The binder covered a surface of a thioredoxin family protein built mostly from loops. An exposed tryptophan and neighboring aromatic rings lay between an acidic patch and a pair of arginines.

Target sequence: MHFRTALGASLLLLAACSSEASERAVPQETIDAAAAGVVTYPLALDPACRDGRAKAYDQCSNQIDIYSAALEQARAENKALLVIIGAEWCTWCHAFDATLKGATANYDYINRHKRGDVSQAALDLATYVAANFVVVHVEDDFAPGADEVIAAAGAQDYFQEKYPTIFAVGPDGKFAAKLNHPYVKILKQGLSSYHGYDRKLVFEELKRLHTAALGG

Starting minibinder sequence: GFTGLSYEELVQLGLRRLRENPYAAGYDPAEQRQAVENRFRKYERRLRARGLPTDVDAYDAVEDLF

This is the structural model for those sequences.
């Protein structure tokens, strides 16, 4: 019997939430569909490698082979290659990958950003990445070959040793531009700490990187 | 740089930093130490290869590498 009163209150709350969020809120399934178009290397992770614990980085294969395959696909699809040098243990690296794939839920980011709708920015970013980039995660800790990737791209002077280091490579297989990582991070304030990125700033940076890699 | 810390003290700072990382939860102690030591070795080697100073404050370097 109390459920009838709760249902009435729930409808009003849904209407109020829908008014604030649904004017600009994009359904998660729409964002997920756009994110499914994002090509991210390695395309598969070997379950025999380190007990299959990896989520984003191949911790066993030679990274130059993964990089070369990603570059071939980027060329074939007339896309830039987005190289993300990091490690499977790197929390910022996982947050960046999730951001490219339309995540709307990042730690304290959720609580602060639920008052500002981020779902459209998440959709716009994932859609842009899917259309314009092939992404490659290069493991720089537990697997060989990251030095060979950096050398092949000619990126030695632009790698600042912090993870993630993110740059675009054009069809010539060479470094074109680096993403300004400090610029796109959401700055920590107060006692809360979280790993998150400003989706609009990431989008602006990726447009700049794409222009540098493909000439506009 | 900050030359007052021993190599082992630097490793212990890196291990403390890494233990706060939820993505390192599946690593055993030898793997955690490998991750820390790999960062130090690669950091110094790559700076040296570029002709950059390798006397960065070791404490700040640990905090910035992880």
């Amino acid at each position: 019997m109390h459920f009838r009163t709760a249902l009435g209150a729930s409808l009003l709350l849904l209407a109020a939430c829908s008014s604030e969020a649904s004017e600009r809120a994009v359904p998660q399934e729409t964002i997920d569909a756009a994110a499914a178009g994002v090509v991210t290397y390695p395309l598969a992770l070997d379950p025999a490698c380190r007990d299959g614990r990896a989520k984003a980085y191949d911790q066993c294969s030679n990274q130059i082979d993964i990089y070369s395959a990603a570059l071939e696909q980027a060329r074939a699809e007339n896309k830039a290659l987005l190289v993300i040098i990091g490690a499977e243990w790197c929390t910022w690296c996982h947050a960046f990958d999730a951001t490219l794939k339309g995540a709307t839920a990042n730690y304290d980011y959720i609580n602060r950003h639920k008052r500002g709708d981020v779902s459209q920015a998440a959709l716009d970013l994932a859609t842009y990445v899917a259309a314009n980039f092939v992404v490659v995660h290069v493991e720089d800790d537990f697997a060989p070959g990251a030095d060979e990737v950096i050398a092949a791209a000619g990126a030695q002077d632009y790698f600042q040793e912090k993870y993630p280091t993110i740059f675009a490579v054009g069809p010539d297989g060479k470094f074109a531009a680096k993403l300004n990582h400090p610029y796109v991070k959401i700055l920590k304030q107060g006692l809360s700490s979280y790993h998150g990125y400003d989706r609009k700033l990431v989008f602006e940076e990726l447009k700049r990187l794409h222009t540098a890699a493909l000439g506009g | 740089g900050f030359t007052g810390l021993s190599y082992e003290e630097l490793v212990q700072l890196g291990l403390r930093r890494l233990r706060e990382n939820p993505y390192a939860a599946g690593y055993d102690p030898a793997e955690q130490r490998q991750a820390v030591e790999n960062r130090f070795r690669k950091y110094e080697r790559r700076l040296r290869a570029r002709g950059l100073p390798t006397d960065v404050d070791a404490y700040d370097a640990v905090e910035d590498l992880f």

All structures and effects on binding described here were computed, and none was measured. Each design was compared with the template, the best sequence up to that point. Residues numbered above 66 belong to the target; lower numbers belong to the binder unless marked otherwise.

## Design 1: R39F

R39, in helix 3, lay against W89 and Y163 and hydrogen-bonded to the E161 backbone. The calculation favored phenylalanine, and this design became the template. F39 gave up the hydrogen bond but kept both aromatic neighbors, suggesting that ring packing compensated in this setting.

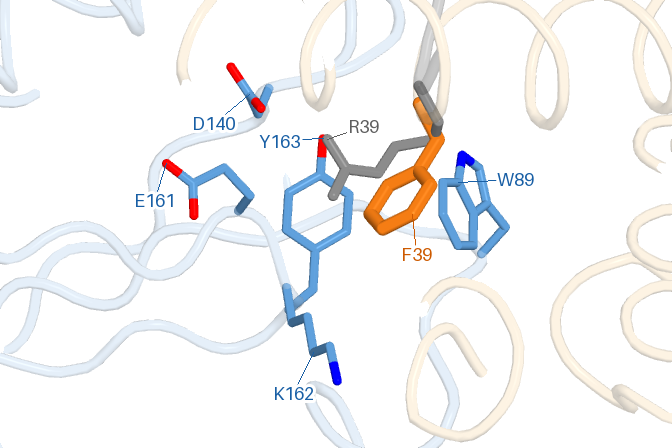
R39F, with the old side chain gray, the new one orange, and target residues including W89, E161 and Y163 blue. Each close-up shows one of several predicted models, with close polar atoms joined by dashes; only those that persist from model to model count as bonds in the text.

## Design 2: A35S and Y43F

In helix 3, A35 touched W89 and F142, while Y43 rested on E161. The calculation was indifferent to the pair, so the template stayed. S35 exchanged its packing for a hydrogen bond to D141, perhaps an even trade, and F43 still reached E161 without a hydroxyl.

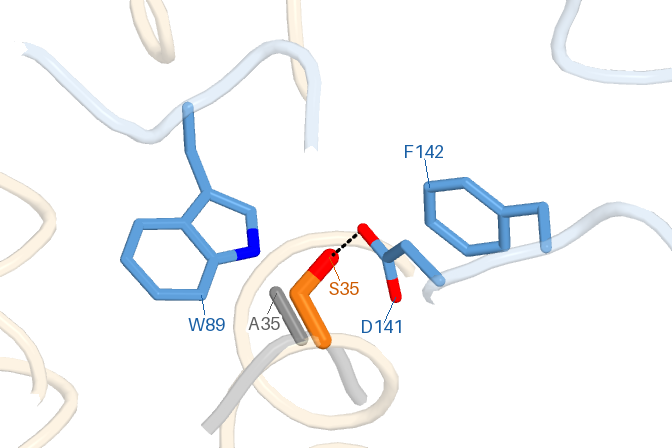
A35S beside target W89, D141 and F142.

## Design 3: N21D and A35Y

Loop residue N21 hydrogen-bonded to T91 and the W89 backbone, and A35 sat against W89 and F142. These mutations were strongly disfavored. No reliable binding pose emerged, leaving the cause uncertain, although tyrosine may have been too large for alanine's space.

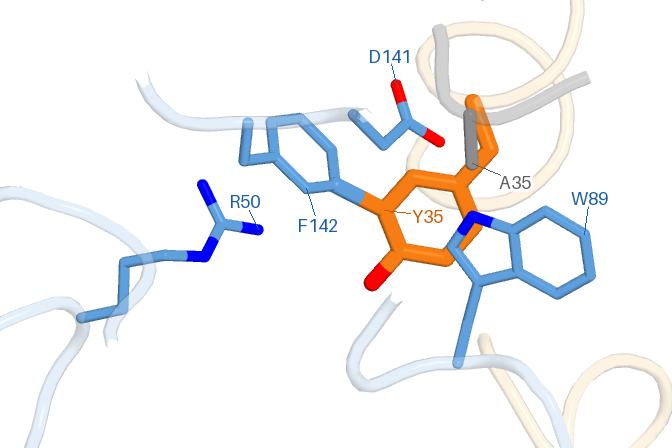
A35Y with target R50, W89, D141 and F142.

## Design 4: G26D and F39D

The backbone of G26, in helix 2, hydrogen-bonded to target R53, and F39 contacted W89 and Y163. The calculation heavily disfavored the two aspartates and could not place the binder with confidence. A carboxylate at 39 plausibly suited its aromatic and acidic surroundings poorly, though losing glycine's flexibility may also have mattered.

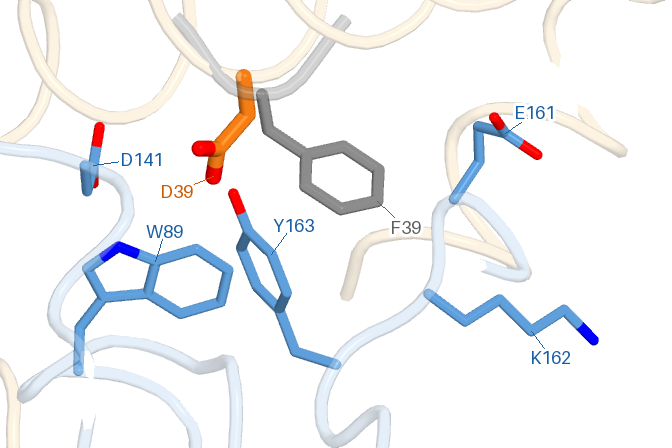
F39D among target W89, D141, E161 and Y163.

## Design 5: L18M

L18 reached W89 from helix 1. Methionine was neither favored nor disfavored and was not kept. It made the same contact, apparently a fair hydrophobic substitute, although N38 lost its hydrogen bond to the D141 backbone.

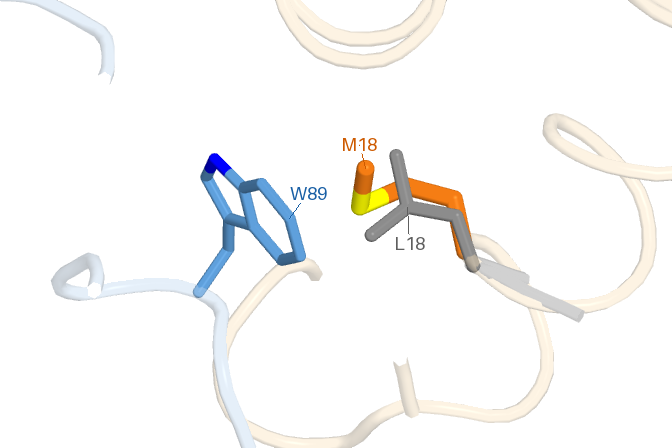
L18M next to target W89.

## Design 6: Q34M and R46Y

Along helix 3, Q34 touched F142, while R46 lay on F159 and formed salt bridges with D140 and D147. This design was strongly disfavored, and its pose was too uncertain to interpret. Removing a positive charge from the acidic patch was a likely cost, but neither mutation was tested alone.

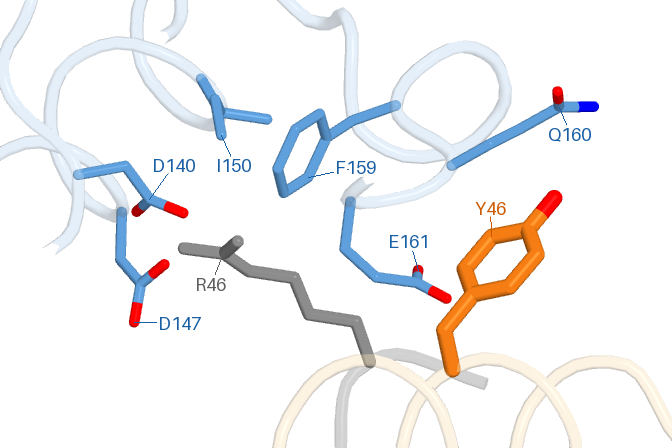
R46Y near target D140, D147 and F159.

## Design 7: N21D and Y27S

N21 bonded to T91 and the W89 backbone. Y27, also in a loop, contacted target R53, W89 and F142 and hydrogen-bonded to target Q59. The calculation disfavored the pair by a wide margin. D21 held only T91, S27 made no lasting contact, Y23 left W89, and G26 lost target R53. Removing the ring may have loosened this whole stretch.

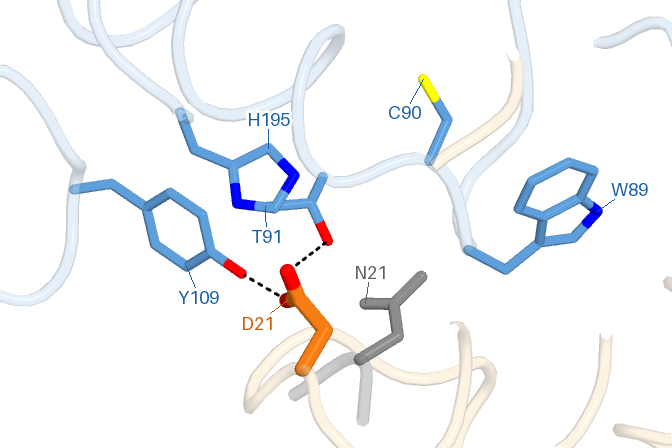
N21D with target W89, C90, T91 and Y109.

## Design 8: A35L and R50A

A35 adjoined W89 and F142. Binder R50, farther along helix 3, touched D157, bonded to the F159 backbone and formed a salt bridge with E161. The combination was disfavored. L35 kept both aromatic partners, but A50 only grazed the target, L18 lost W89, and F39 lost Y163. Either the missing charge or crowding by leucine could have been responsible.

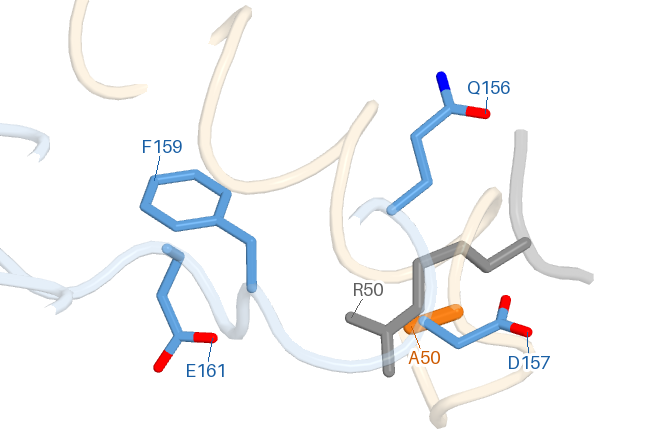
Binder R50A beside target Q156, D157, F159 and E161.

## Design 9: E31D and Y43R

E31, in helix 3, formed salt bridges with target R50 and R53, and Y43 leaned on E161. The calculation showed no preference, leaving the template unchanged. D31 reached only target R50, while R43 still touched E161. New contacts from L65 and F66 to Y163 may have offset losses that included the salt bridge between D64 and K162.

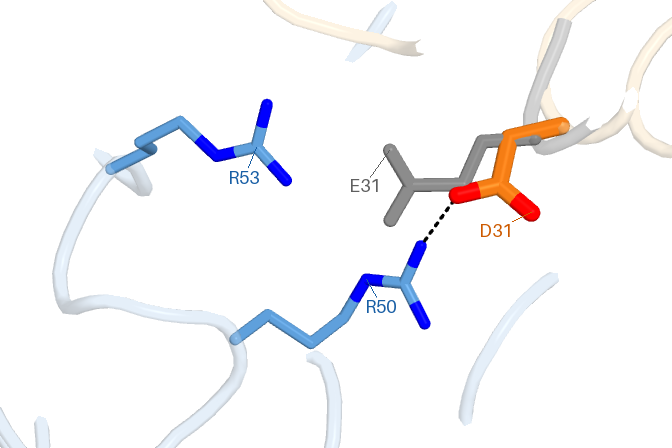
E31D with target R50 and R53.

## Design 10: D28T and R50K

Loop residue D28 had no stable target partner, whereas binder R50 engaged D157, F159 and E161. The pair was favored, and both mutations entered the template. T28 remained off the interface. K50 kept the E161 salt bridge and bonded to the backbones of Q156 and F159, while Y27, K42 and F66 gained hydrogen bonds to the target backbone. The binder seemed to settle more closely, through either mutation or both.

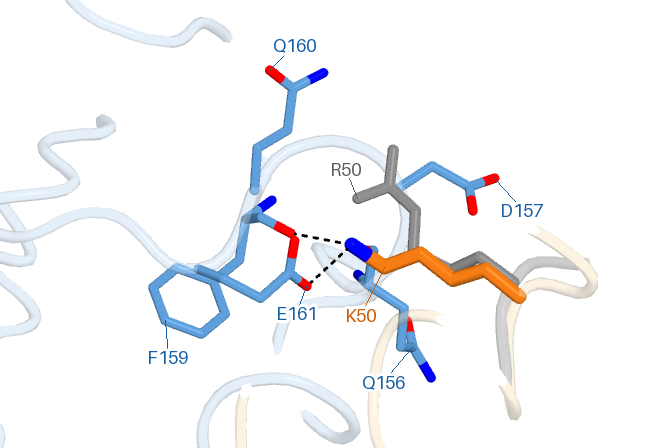
Binder R50K among target Q156, D157, F159 and E161.

## Design 11: K42A and R45A

On helix 3, K42 paired with D140 and bonded to the D141 backbone, and R45 paired with D147. The calculation strongly disfavored the alanines. Both salt bridges vanished, and A42 merely brushed E161. R46 gained a bridge to E161, apparently too little to replace the lost charge pairing.

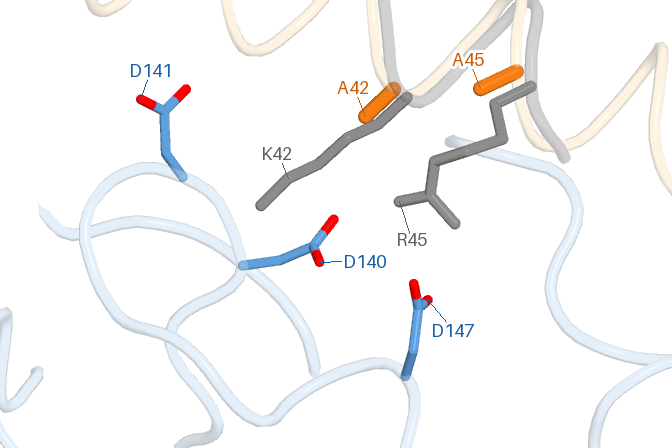
K42A and R45A opposite target D140, D141 and D147.

## Design 12: Y43L and L47F

Y43 and L47 both pressed against E161 from helix 3. Their replacement was disfavored. Neither new side chain maintained a target contact, suggesting that shape and reach mattered here beyond hydrophobicity alone.

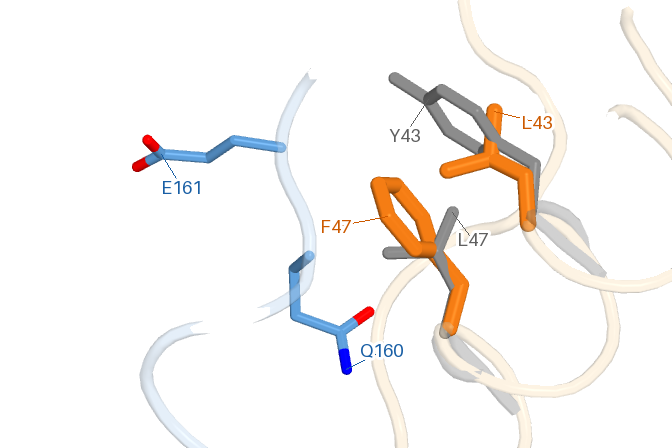
Y43L and L47F near target Q160 and E161.

## Design 13: R46F and D64S

R46 bridged D140 and D147 and touched F159 and E161, while D64, in helix 4, formed a salt bridge with K162. This design was heavily disfavored. F46 lay on Q160 and E161, and S64 made only glancing contacts. As in design 6, a ring probably could not replace arginine's charge, although the second mutation again clouded the comparison.

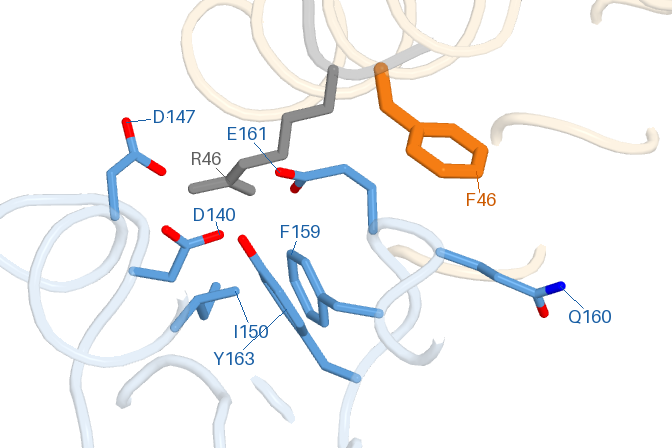
R46F with target D140, D147, Q160 and E161.

## Design 14: A49R

A49, in helix 3, had no persistent contact with the target. The calculation disfavored arginine there. R49 scarcely reached D147, and the hydrogen bonds gained by Y27, K42 and F66 in design 10 disappeared. The added charge seemingly shifted the fit without securing a partner.

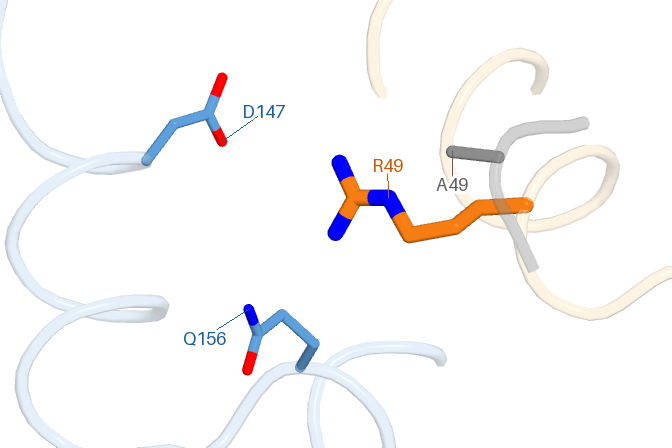
A49R near target D147 and Q156.

## Design 15: F39R and D64K

F39 rested on W89 and Y163, and D64 paired with K162. These mutations were favored and carried into the template. The restored R39 kept the aromatic packing, formed salt bridges with D140 and E161, and hydrogen-bonded to Y163 and the E161 backbone. K64 touched E161 and bonded to the Q160 backbone. R39 had lacked those salt bridges in the starting design, so its changed surroundings may explain the contrast with design 1. Alternatively, K64 may have supplied the gain.

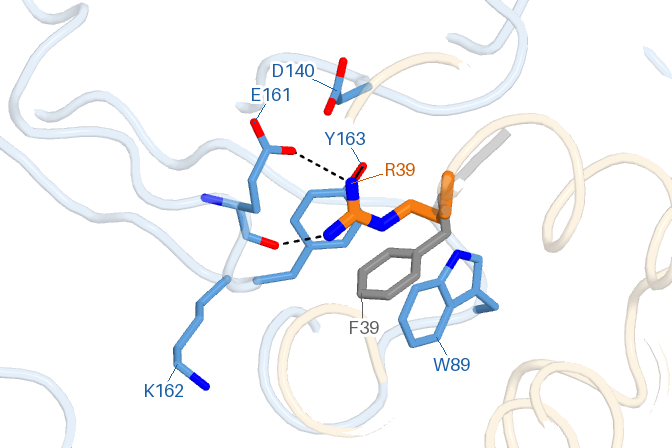
F39R among target W89, D140, E161 and Y163.

## Design 16: G26R and K64Q

G26 bonded through its backbone to target R53, and K64 engaged Q160 and E161. The calculation favored neither version, and the template stood. Both backbone hydrogen bonds survived, which may explain the tolerance. R26 also leaned on target K55, at the possible cost of bringing like charges together.

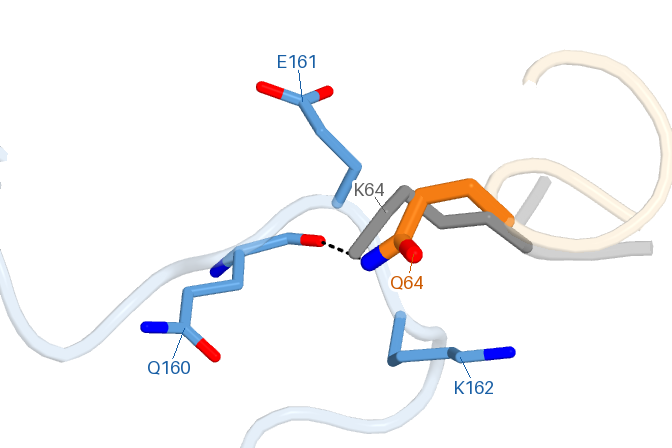
K64Q beside target Q160, E161 and K162.

## Design 17: A24V and Y27N

A24, in helix 2, just grazed W89. Y27 nestled against E88, W89 and F142 and hydrogen-bonded to target Q59, D141 and the W89 backbone. The pair was strongly disfavored. V24 made fuller contact with W89, but N27 only brushed target R53. The added packing probably fell well short of replacing tyrosine's network.

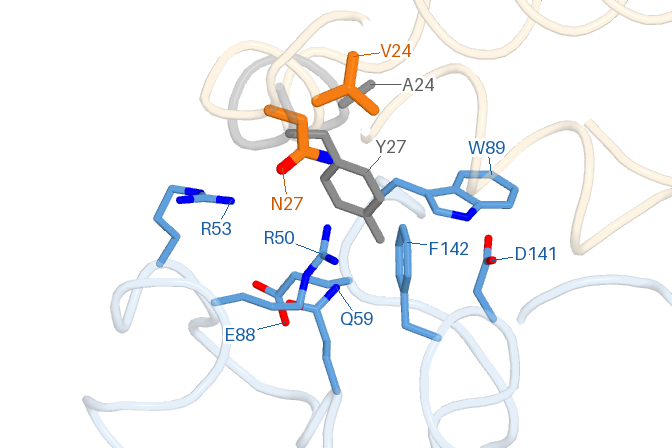
Y27N and A24V with target Q59, E88, W89, D141 and F142.

## What the target wants from a binder

Design 15 was the best overall, with predicted binding far better than that of the starting sequence. It differed by D28T, R50K and D64K.

Final sequence: GFTGLSYEELVQLGLRRLRENPYAAGYTPAEQRQAVENRFRKYERRLRAKGLPTDVDAYDAVEKLF

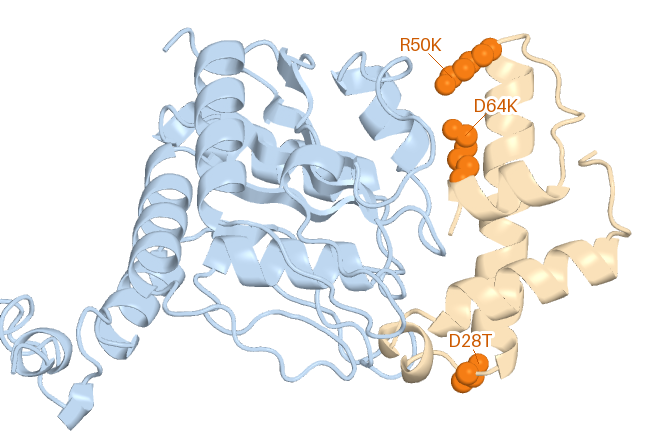
The final complex, with the target pale blue, the binder pale orange and side chains that differ from the start as orange spheres.

The predictions favored covering W89 and F142 with a large aromatic side chain at binder position 27, supported by Y23 and by leucine or methionine at 18. Nearby, N21 supplied hydrogen bonds to T91, and an acid at 31 met the target's arginines. Across the acidic patch of D140, D147 and E161, they favored positive side chains at 42, 45, 46 and 50. Position 39 accepted phenylalanine or arginine depending on context, 43 tolerated an aromatic ring or arginine, and 64 reached the Q160 backbone with lysine or glutamine.

The predictions argued against shrinking Y27, enlarging A35 beyond serine, placing aspartate at 21 or 39, removing helix 3's paired positive charges, disturbing the packing on E161, or adding arginine at 49. Most of these mutations were tested in pairs, so their individual costs remained inferences.